Fitting an antibody to the pyocin activator PrtN

A leucine on a helix of PrtN, a pyocin activator protein from Moraxella, sits at the centre of this binding site. Both chains of the starting antibody Fv, VH and VL, close around it. Every structure and binding effect described here is a computed prediction, and none has been measured.

Target sequence, possibly a single domain of the protein: MQISTQDYLFLQFGRLVISLDDVCAVYFPQLKRTQITRKAGEQGFPFPCFRLVDSQKAPYFVHVSELAKAFDKARTTVNSDHAKLHA

Starting antibody: VH: EVQLVESGGGLIQPGGSLRLSCSASEFDISDSVMTWVRQAPGKGLEWVSIILPSGGTNYADSVKGRFSISRDDSRNTLYLQMNSLRAEDTAVYYCARLEPRGPTGPNSNALDIWGQGTMVTVSS VL: QSALTQPPSASGSPGQSVTISCTGTRSDVENLDYVSWYQQHPGKAPKLIISEVKKRPSGVPARFSGSKSGNRASLTVSGLQTEDEADYYCSSFAINQLSLVFGTGTKVTVL

In silico complex, binder last:
């Protein structure tokens, strides 16, 4: 049985709305906090990042569905490329 | 207080069906990972089933195809529908909640709240 | 589906320490990073006493401690008291399989 990406990520992080710092600690461990904030502000992640309040000091968040969509899209792209190379 | 209360247990013949209920107080099951765990008399704990807020479910191999977990968010109640019951399904059935996480920190994946259990006896 | 292996029993005198092992396979190494432990007195529901290898929930005495090395987790009850006589179960959650696994259980006897 295969769990959905969204359900897996929900279990991994425990929330539907996940702090970007938590996401990056697991999936982008090479990024420092200043790099994370800059990248989020530039919409440079493969998923939309948002703040819950209008403040430049407020932390960024990611909805688990958008995180899952980004992961699934990346996997779909790789699977297509792999199939083309081996067709 | 945060509380789970099971009901619906009883004596049933093999092949019969029974539905267990688990009422939650002071938290919403719609936002929670909920489980059923059973314990045969004199035996250890056995995981039975799980339901996620998304509605995703899974079951132990011993009950797949016979048991169905569900919830009614408006009644804040978890259910276990048990069909085609067998003698080996005889057990105390507990519902339990996976510990909710704080704003940050590692995933706990532990069952922090348990009900007191309801006894199901499957016997001729 | 494999169970986590525990010794069937352990015993100690009041004031001593008892350690209970919880052994999985090599495939359980990562799942045991989230191992939890439950105490169950006769006729009662299980109660969570350790999560995430070594975290104690509020209200659990400090004499309960946990550790892990590889595929083996351990629960230690130091300063053993008569009320610690109970059954103890370890558990892990296999996220990839969306399933819980319980240990085989250990009856602790206070002599």

Numbering runs sequentially along each chain. Antibody residues carry VH or VL, and the rest belong to the target. The central leucine is L11, which shares its helix with D7, Y8, F10, Q12 and F13. Each candidate is made from the current lead and judged against it, beginning with the starting antibody.

1. VH L52 in CDR-H2 rests against target D7 and L11, while VH G102 in CDR-H3 grazes R15. Does VH L52->Y + VH G102->N confer improved recognition of the target? Result: No, predicted recognition worsens, and the lead stays. The candidate has no reliable placement, so its contacts are unknown. Tyrosine may be too bulky beside the helix, or the loop may need the flexibility of glycine.

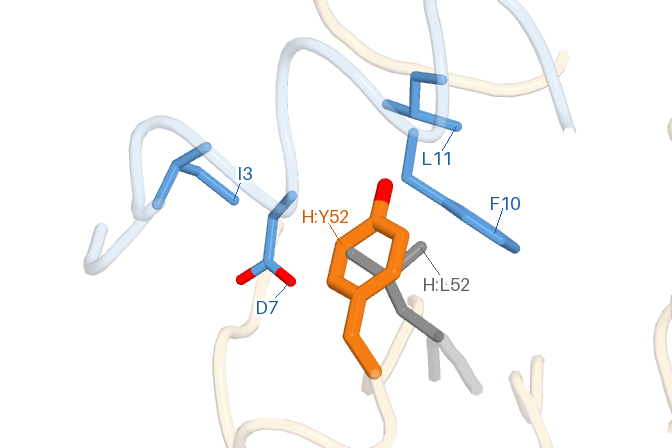
VH L52->Y is shown near target I3, D7, F10 and L11, with the old side chain gray, the new one orange and the target residues blue. Here and below, any dashes link polar atoms that lie close in one sampled model; only those that persist from model to model count as bonds in the text.

2. Neither VL K54 in CDR-L2 nor VL Q97 in CDR-L3 touches the target consistently. I'm worried VL K54->S + VL Q97->T might wreck binding. Should I be? Result: No, predicted binding is about the same, and the lead is unchanged. The new residues also make no lasting contact, which probably explains the tie. Elsewhere, VH N58 loses touch with target M1 at no evident cost.

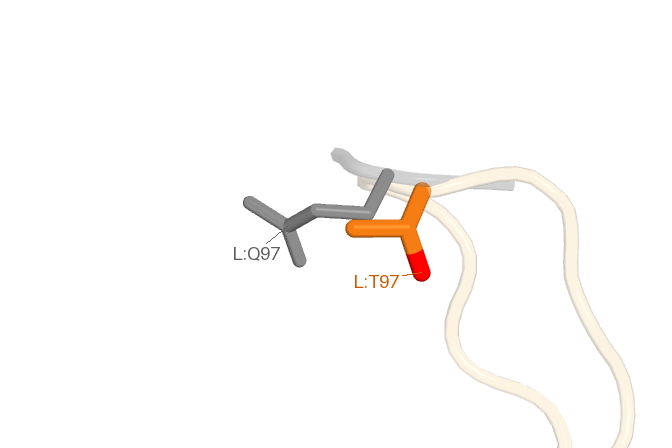
VL Q97->T is shown with no target residue near enough to draw.

3. VH V33 in CDR-H1 and VH P53 in CDR-H2 both lie against target F10. Might you tell me if VH V33->L + VH P53->M makes this antibody a weaker binder? Result: Yes, it is predicted to be weaker and is set aside. No trustworthy bound arrangement emerges. Both replacements are hydrophobic but longer, which suggests that shape matters around this ring as well as greasiness.

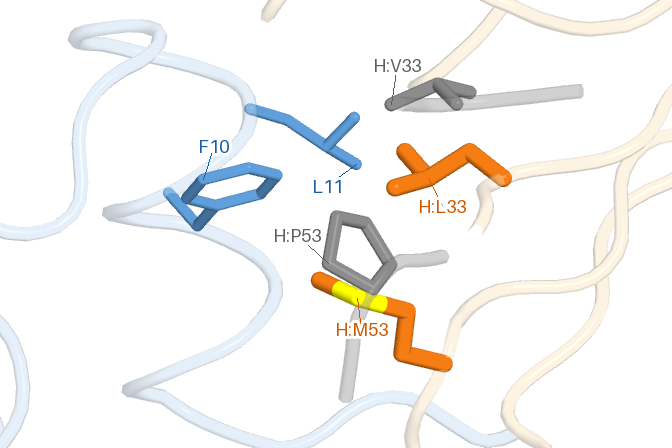
VH V33->L + VH P53->M appears beside target F10 and L11.

4. VH N58 in CDR-H2 contacts target M1, and VH P103 in CDR-H3 brushes R15 and D22. How does predicted affinity change with VH N58->D + VH P103->T? Result: Predicted affinity falls, so neither swap is kept. The binding geometry is uncertain. A new charge beside methionine or the loss of proline's stiffness could be responsible.

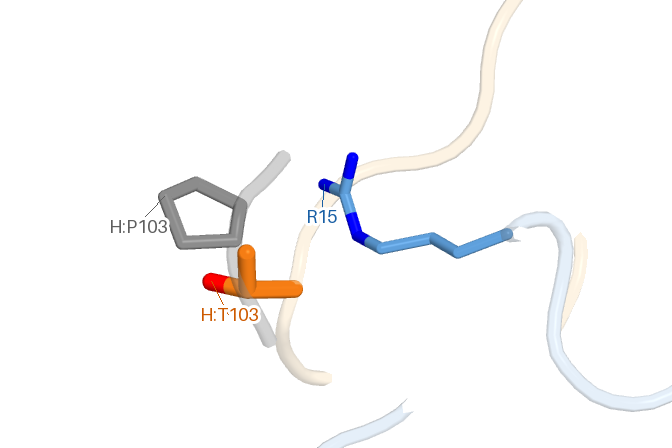
VH P103->T appears beside target R15.

5. In CDR-L3, VL F93 touches target L11, and VL I95 touches both Y8 and L11. Does VL F93->Y + VL I95->V improve recognition of the target? Result: No, computed recognition worsens, and the lead stands. The complex is too uncertain to read contacts from. Adding a hydroxyl and removing a methyl group are small changes, but either could spoil a close hydrophobic fit around L11.

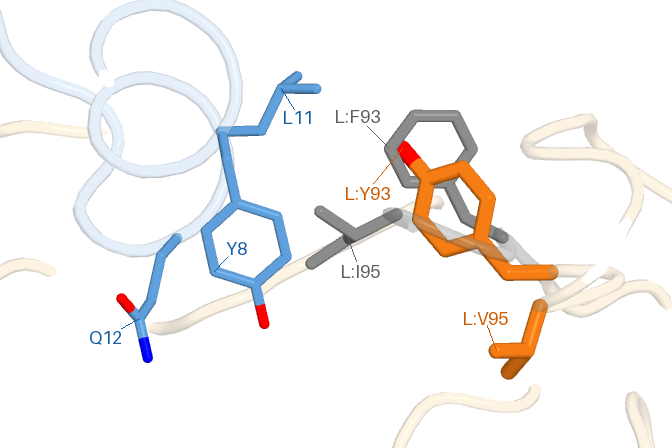
VL F93->Y + VL I95->V is overlaid on the earlier design's pose, with target Y8, L11 and Q12.

6. VH S54 in CDR-H2 hydrogen-bonds to target D7, and VL I95 sits against Y8 and L11. Should I worry that VH S54->R + VL I95->L might wreck binding? Result: Yes, binding is predicted to worsen, and the pair is dropped. No dependable binding mode is found. Arginine could pair with aspartate in principle, but it may be too long for a spot that serine reaches. Leucine also branches differently from isoleucine and may fit less well.

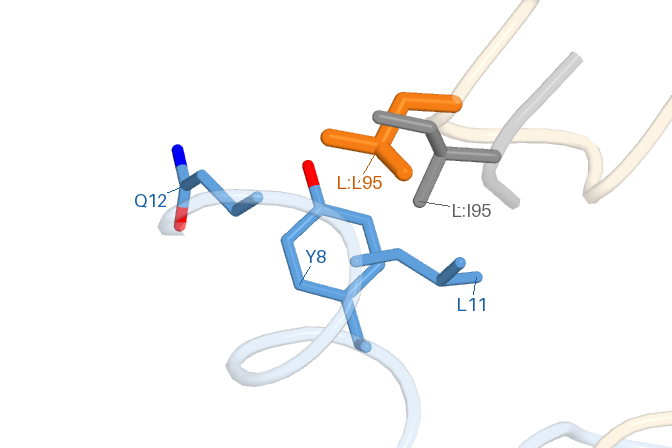
VL I95->L is drawn with target Y8, L11 and Q12.

7. VH V33 meets target F10, while VH P103 only skims R15 and D22. I was wondering, does VH V33->F + VH P103->Q make a weaker binder? Result: Yes, a weaker binder is predicted, and the lead remains. Its position on the target is unresolved. This is another loss involving a larger residue at VH 33, consistent with crowding near F10, although the proline swap may contribute.

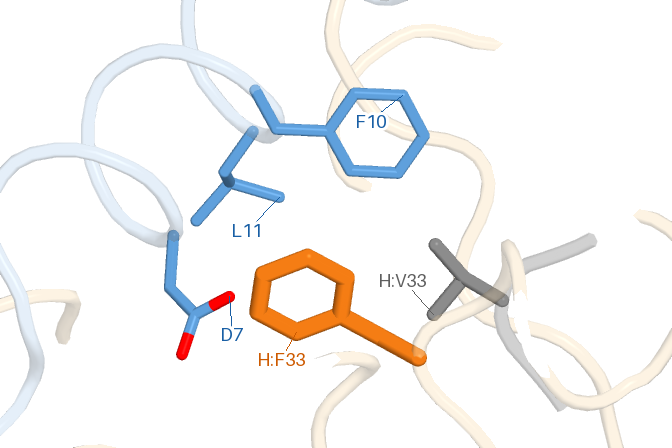
VH V33->F is drawn with target D7, F10 and L11.

8. VH P53 leans on target F10, and VH N58 on M1. What change in predicted affinity results from VH P53->I + VH N58->M? Result: Predicted affinity falls, and the candidate is discarded. It cannot be placed with confidence. Extra hydrophobic surface might seem to suit these partners, but the proline may be holding CDR-H2 in a shape that isoleucine cannot maintain.

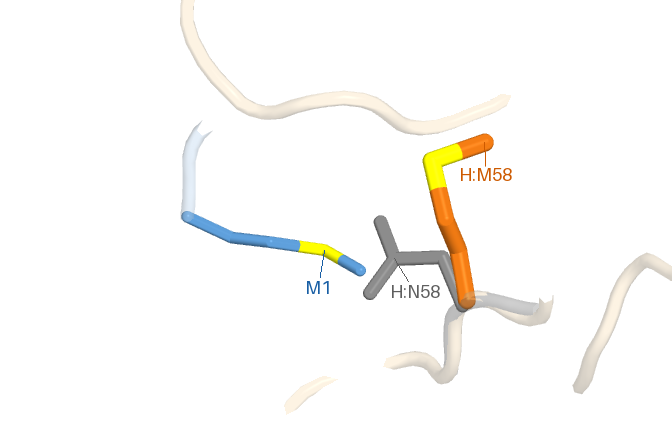
VH N58->M is overlaid on the earlier design's pose, next to target M1.

9. VH L52 contacts target D7 and L11, and VL I95 contacts Y8 and L11. Does VH L52->F + VL I95->V confer better recognition? Result: No, modelled recognition worsens, leaving the lead as it is. There is no credible interface to inspect. Both aromatic replacements at VH 52 occur in losing pairs, hinting at limited room, but VL I95->V also appears in an earlier loss.

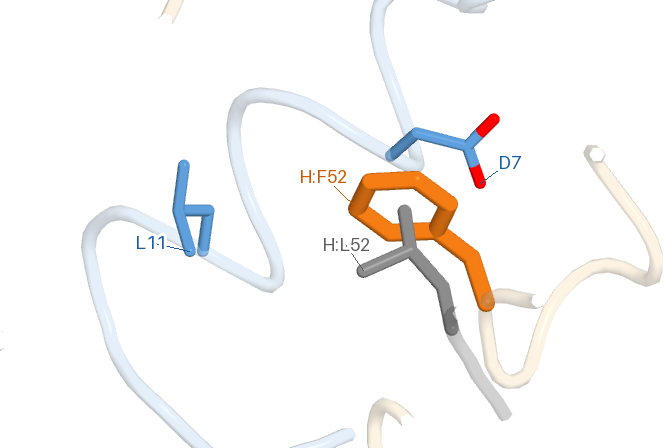
VH L52->F is seen alongside target D7 and L11.

10. VH V33 touches target F10, and VL F93 presses on L11. I'm worried VH V33->Y + VL F93->M might ruin binding. Should I be? Result: Yes, binding is expected to worsen, and neither swap goes forward. The antibody finds no convincing position. Leucine, phenylalanine and tyrosine at VH 33 all accompany losses, so a small residue seems preferable, though removing the ring beside L11 could also hurt.

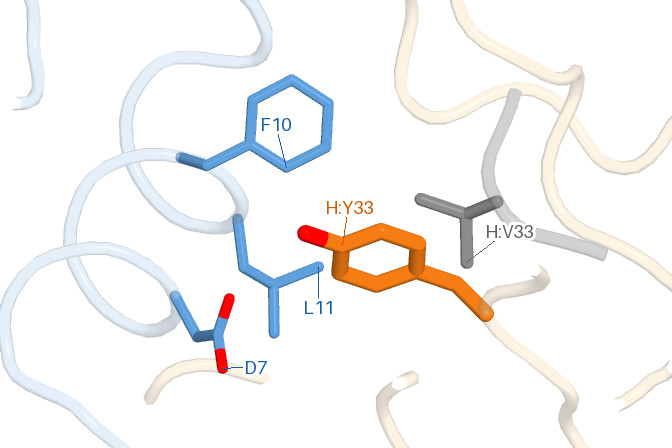
VH V33->Y is seen alongside target D7, F10 and L11.

11. In CDR-H3, VH P100 has no consistent target contact, and VH T104 just reaches D22. Could you tell me if VH P100->V + VH T104->P makes a weaker binder? Result: Not weaker; it is predicted to be stronger, in fact, and becomes the current lead. VH V100 settles against target L11 and G14, while VH P104 still only grazes D22. VH P103 gains contact with F13, although VH R101 leaves G14 and VL L98 leaves I3. Valine plausibly adds hydrophobic cover over L11, and moving the proline may reshape the loop, so the credit cannot be divided.

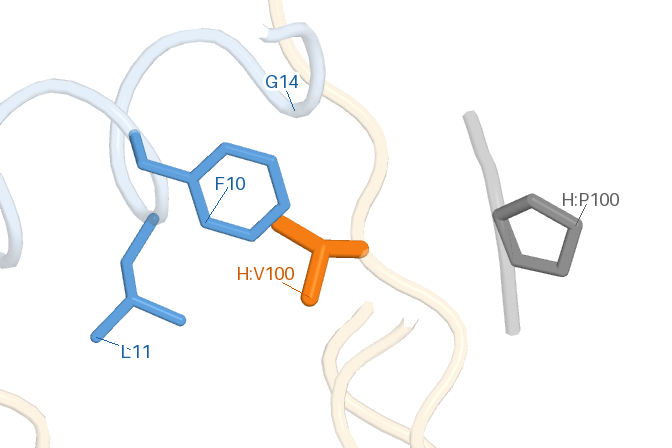
VH P100->V is shown with target F10, L11 and G14, the earlier antibody overlaid on the candidate's pose.

12. VH P53 lies against target F10, and VH V100 against L11 and G14. What happens to predicted affinity with VH P53->I + VH V100->S? Result: Predicted affinity falls sharply, and the lead holds. No reliable complex emerges. Small, polar serine probably gives up valine's hydrophobic contact, but VH P53->I also features in candidate 8 and may share the blame.

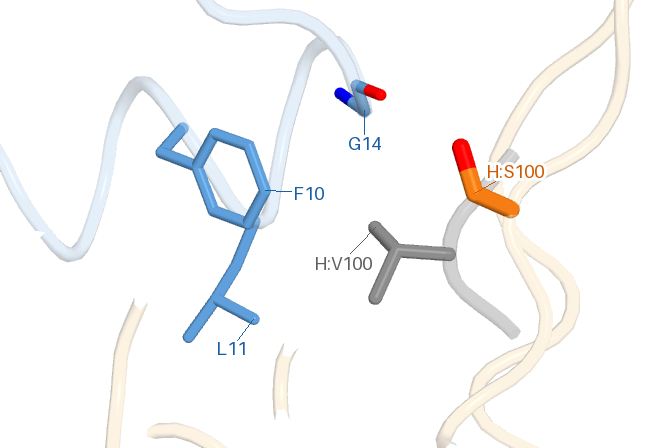
VH V100->S is overlaid on the earlier design's pose, with target F10, L11 and G14.

13. VH P53 contacts target F10, while VH P104 lightly touches D22. Does VH P53->N + VH P104->R improve recognition of the target? Result: No, predicted recognition worsens, and the swaps are dropped. VH N53 still meets F10, now joined by VH V100, but VH R104 forms no steady contact, even with acidic D22. VH P103 loses both its contact with F13 and its backbone hydrogen bond to R15. Removing the neighbouring proline may unsettle this part of CDR-H3.

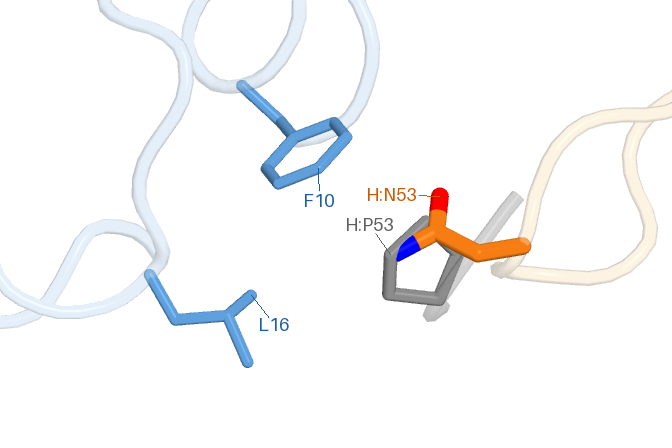
VH P53->N appears near target F10 and L16.

14. VH G105 in CDR-H3 makes no lasting contact, and VL N96 in CDR-L3 brushes target M1, I3 and Y8. Should I fear that VH G105->E + VL N96->W will wreck binding? Result: No, it is predicted to enhance binding greatly, and this candidate becomes the current lead. VL W96 lies against I3 and Y8, while VH E105 has no steady partner. The broad tryptophan ring suits an aliphatic and aromatic patch and is the likelier cause, though an indirect effect of the glutamate cannot be excluded.

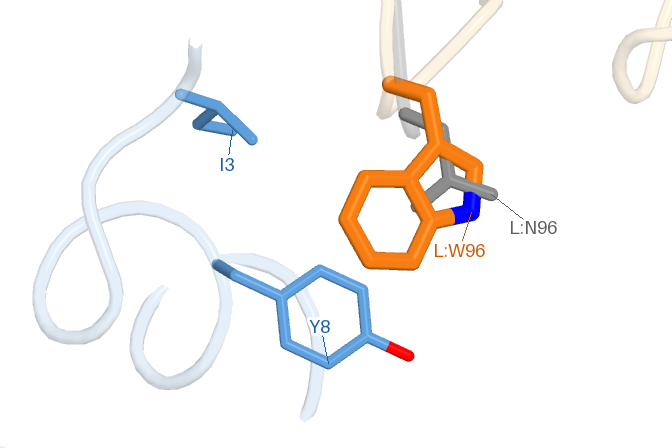
VL N96->W appears near target I3 and Y8.

15. In the current lead, VH P103 nestles against target F13 and V26 and makes a backbone hydrogen bond to R15, while VH P104 rests on D22. I was wondering, does VH P103->F + VH P104->G weaken the binder? Result: Yes, it is predicted to be weaker and is not kept. VH F103 touches F13, D22, A25 and V26 and shares a main-chain hydrogen bond with F13. However, VH G104 lets go of D22, and the hydrogen bonds from VH G102 to F13 and from VH N107 to Q12 disappear. The ring's wider reach apparently fails to repay the lost bonds and a floppier loop.

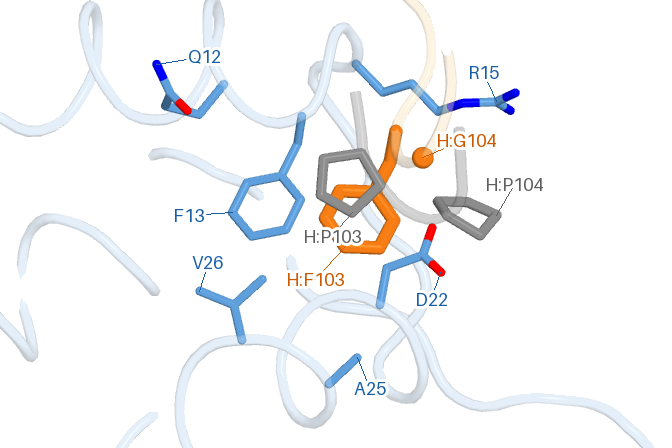
VH P103->F + VH P104->G is drawn with target Q12, F13, R15, D22, A25 and V26.

16. VH L52 sits against target D7 and L11, and VL Q97 grazes M1. How does predicted affinity respond to VH L52->K + VL Q97->M? Result: Predicted affinity falls steeply, and the lead is retained. The bound arrangement is uncertain. Although lysine might be drawn to D7, burying its charge beside L11 is a plausible cost. The methionine's part is unknown.

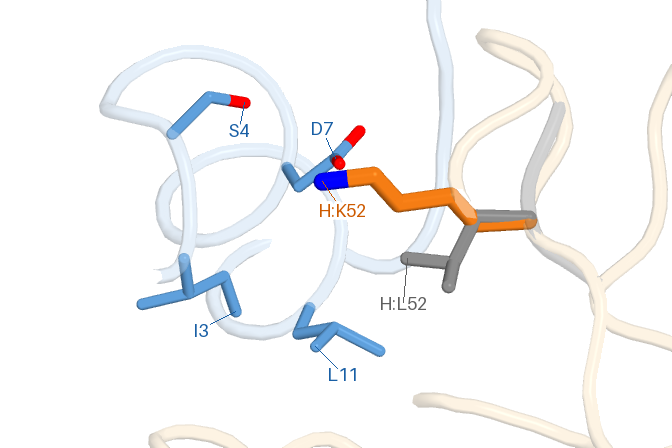
VH L52->K is overlaid on the earlier design's pose, with target I3, S4, D7 and L11.

17. VH G102 shares a main-chain hydrogen bond with target F13, and VH P103 contacts F13, R15 and V26. Does VH G102->W + VH P103->R confer improved recognition? Result: No, computed recognition worsens, so the lead stays. VH W102 touches F13 and D22, VH R103 and VH P104 hydrogen-bond through their backbones to Q12, and VH P106 meets Y8 and Q12. Meanwhile VH P104 leaves D22, and VH N107 loses its bond to Q12. The loop seems to rearrange around the larger residues, possibly at a cost in strain; the contacts alone do not explain the loss.

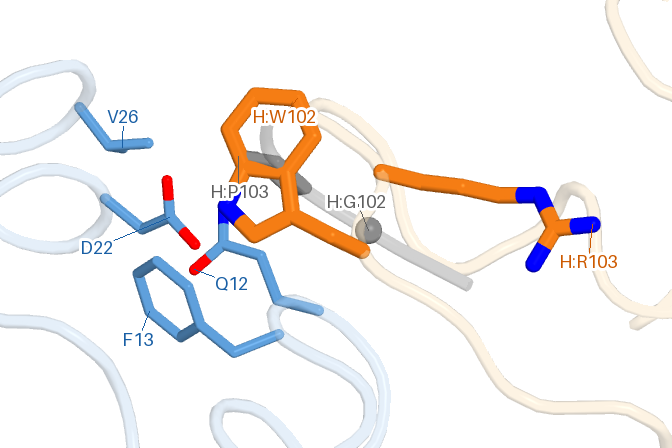
VH G102->W + VH P103->R is drawn with target Q12, F13, D22 and V26.

18. VH G56 in CDR-H2 only just reaches target D7, and VL Q97 skims M1. I'm worried VH G56->S + VL Q97->T might wreck binding. Should I be? Result: No, binding is predicted to improve, and the candidate becomes the current lead. VH S56 hydrogen-bonds to D7, VL T97 has no steady contact, and VL L98 regains I3. Serine probably helps by offering the carboxylate another short donor alongside VH S54. The tie in candidate 2, which includes VL Q97->T, supports this reading without proving it.

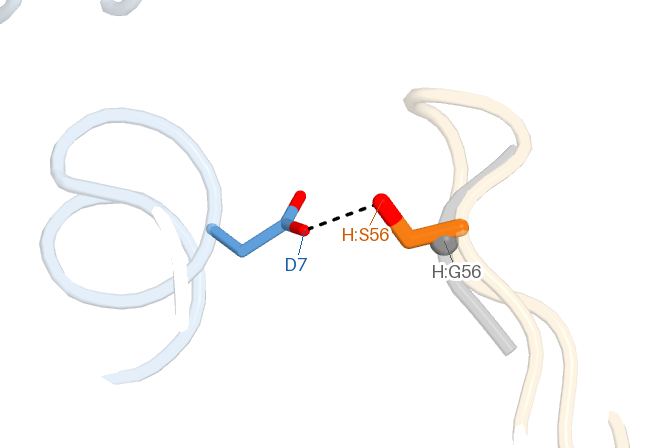
VH G56->S is seen beside target D7.

Candidate 18 is the best design overall, with predicted binding far better than that of the starting antibody. It carries VH G56->S + VH P100->V + VH T104->P + VH G105->E + VL N96->W + VL Q97->T, and its interface is modelled with confidence.

Final antibody: VH: EVQLVESGGGLIQPGGSLRLSCSASEFDISDSVMTWVRQAPGKGLEWVSIILPSGSTNYADSVKGRFSISRDDSRNTLYLQMNSLRAEDTAVYYCARLEVRGPPEPNSNALDIWGQGTMVTVSS VL: QSALTQPPSASGSPGQSVTISCTGTRSDVENLDYVSWYQQHPGKAPKLIISEVKKRPSGVPARFSGSKSGNRASLTVSGLQTEDEADYYCSSFAIWTLSLVFGTGTKVTVL

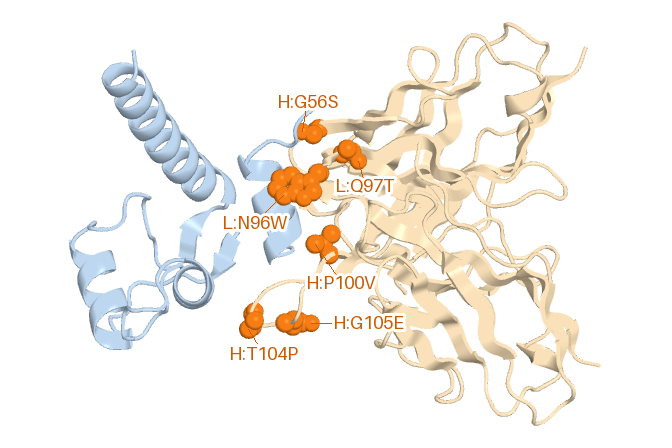
The whole final complex is shown with the target pale blue, the antibody pale orange and the side chains that differ from the start as orange spheres.

The predictions favor a close hydrophobic collar around target L11, made of VH L52, VH V100, VL F93 and VL I95, with compact VH V33 and VH P53 against F10. They favor a large aromatic at VL 96 to cover I3 and Y8, supported by VL L98 on I3, and short hydrogen-bond donors at VH 54 and VH 56 for D7.

In CDR-H3, the favored pattern is a glycine followed by two prolines. VH G102 bonds to the backbone of F13, VH P103 fits against F13 and V26 while its backbone bonds to R15, and VH P104 rests on D22. Further along, polar VH N107 bonds to the backbone of Q12.

Because the swaps come in pairs, preferences at single positions remain inferences. With that caution, the predictions argue against extra bulk at VH 33, rings or charge at VH 52, arginine at VH 54, a small polar residue at VH 100, and even conservative changes at VL 93 and VL 95. They also disfavor replacing VH G102 or the prolines at VH 53, VH 103 and VH 104. What they favor is keeping the well-seated residues and giving loosely engaged positions a side chain that matches the nearby target surface.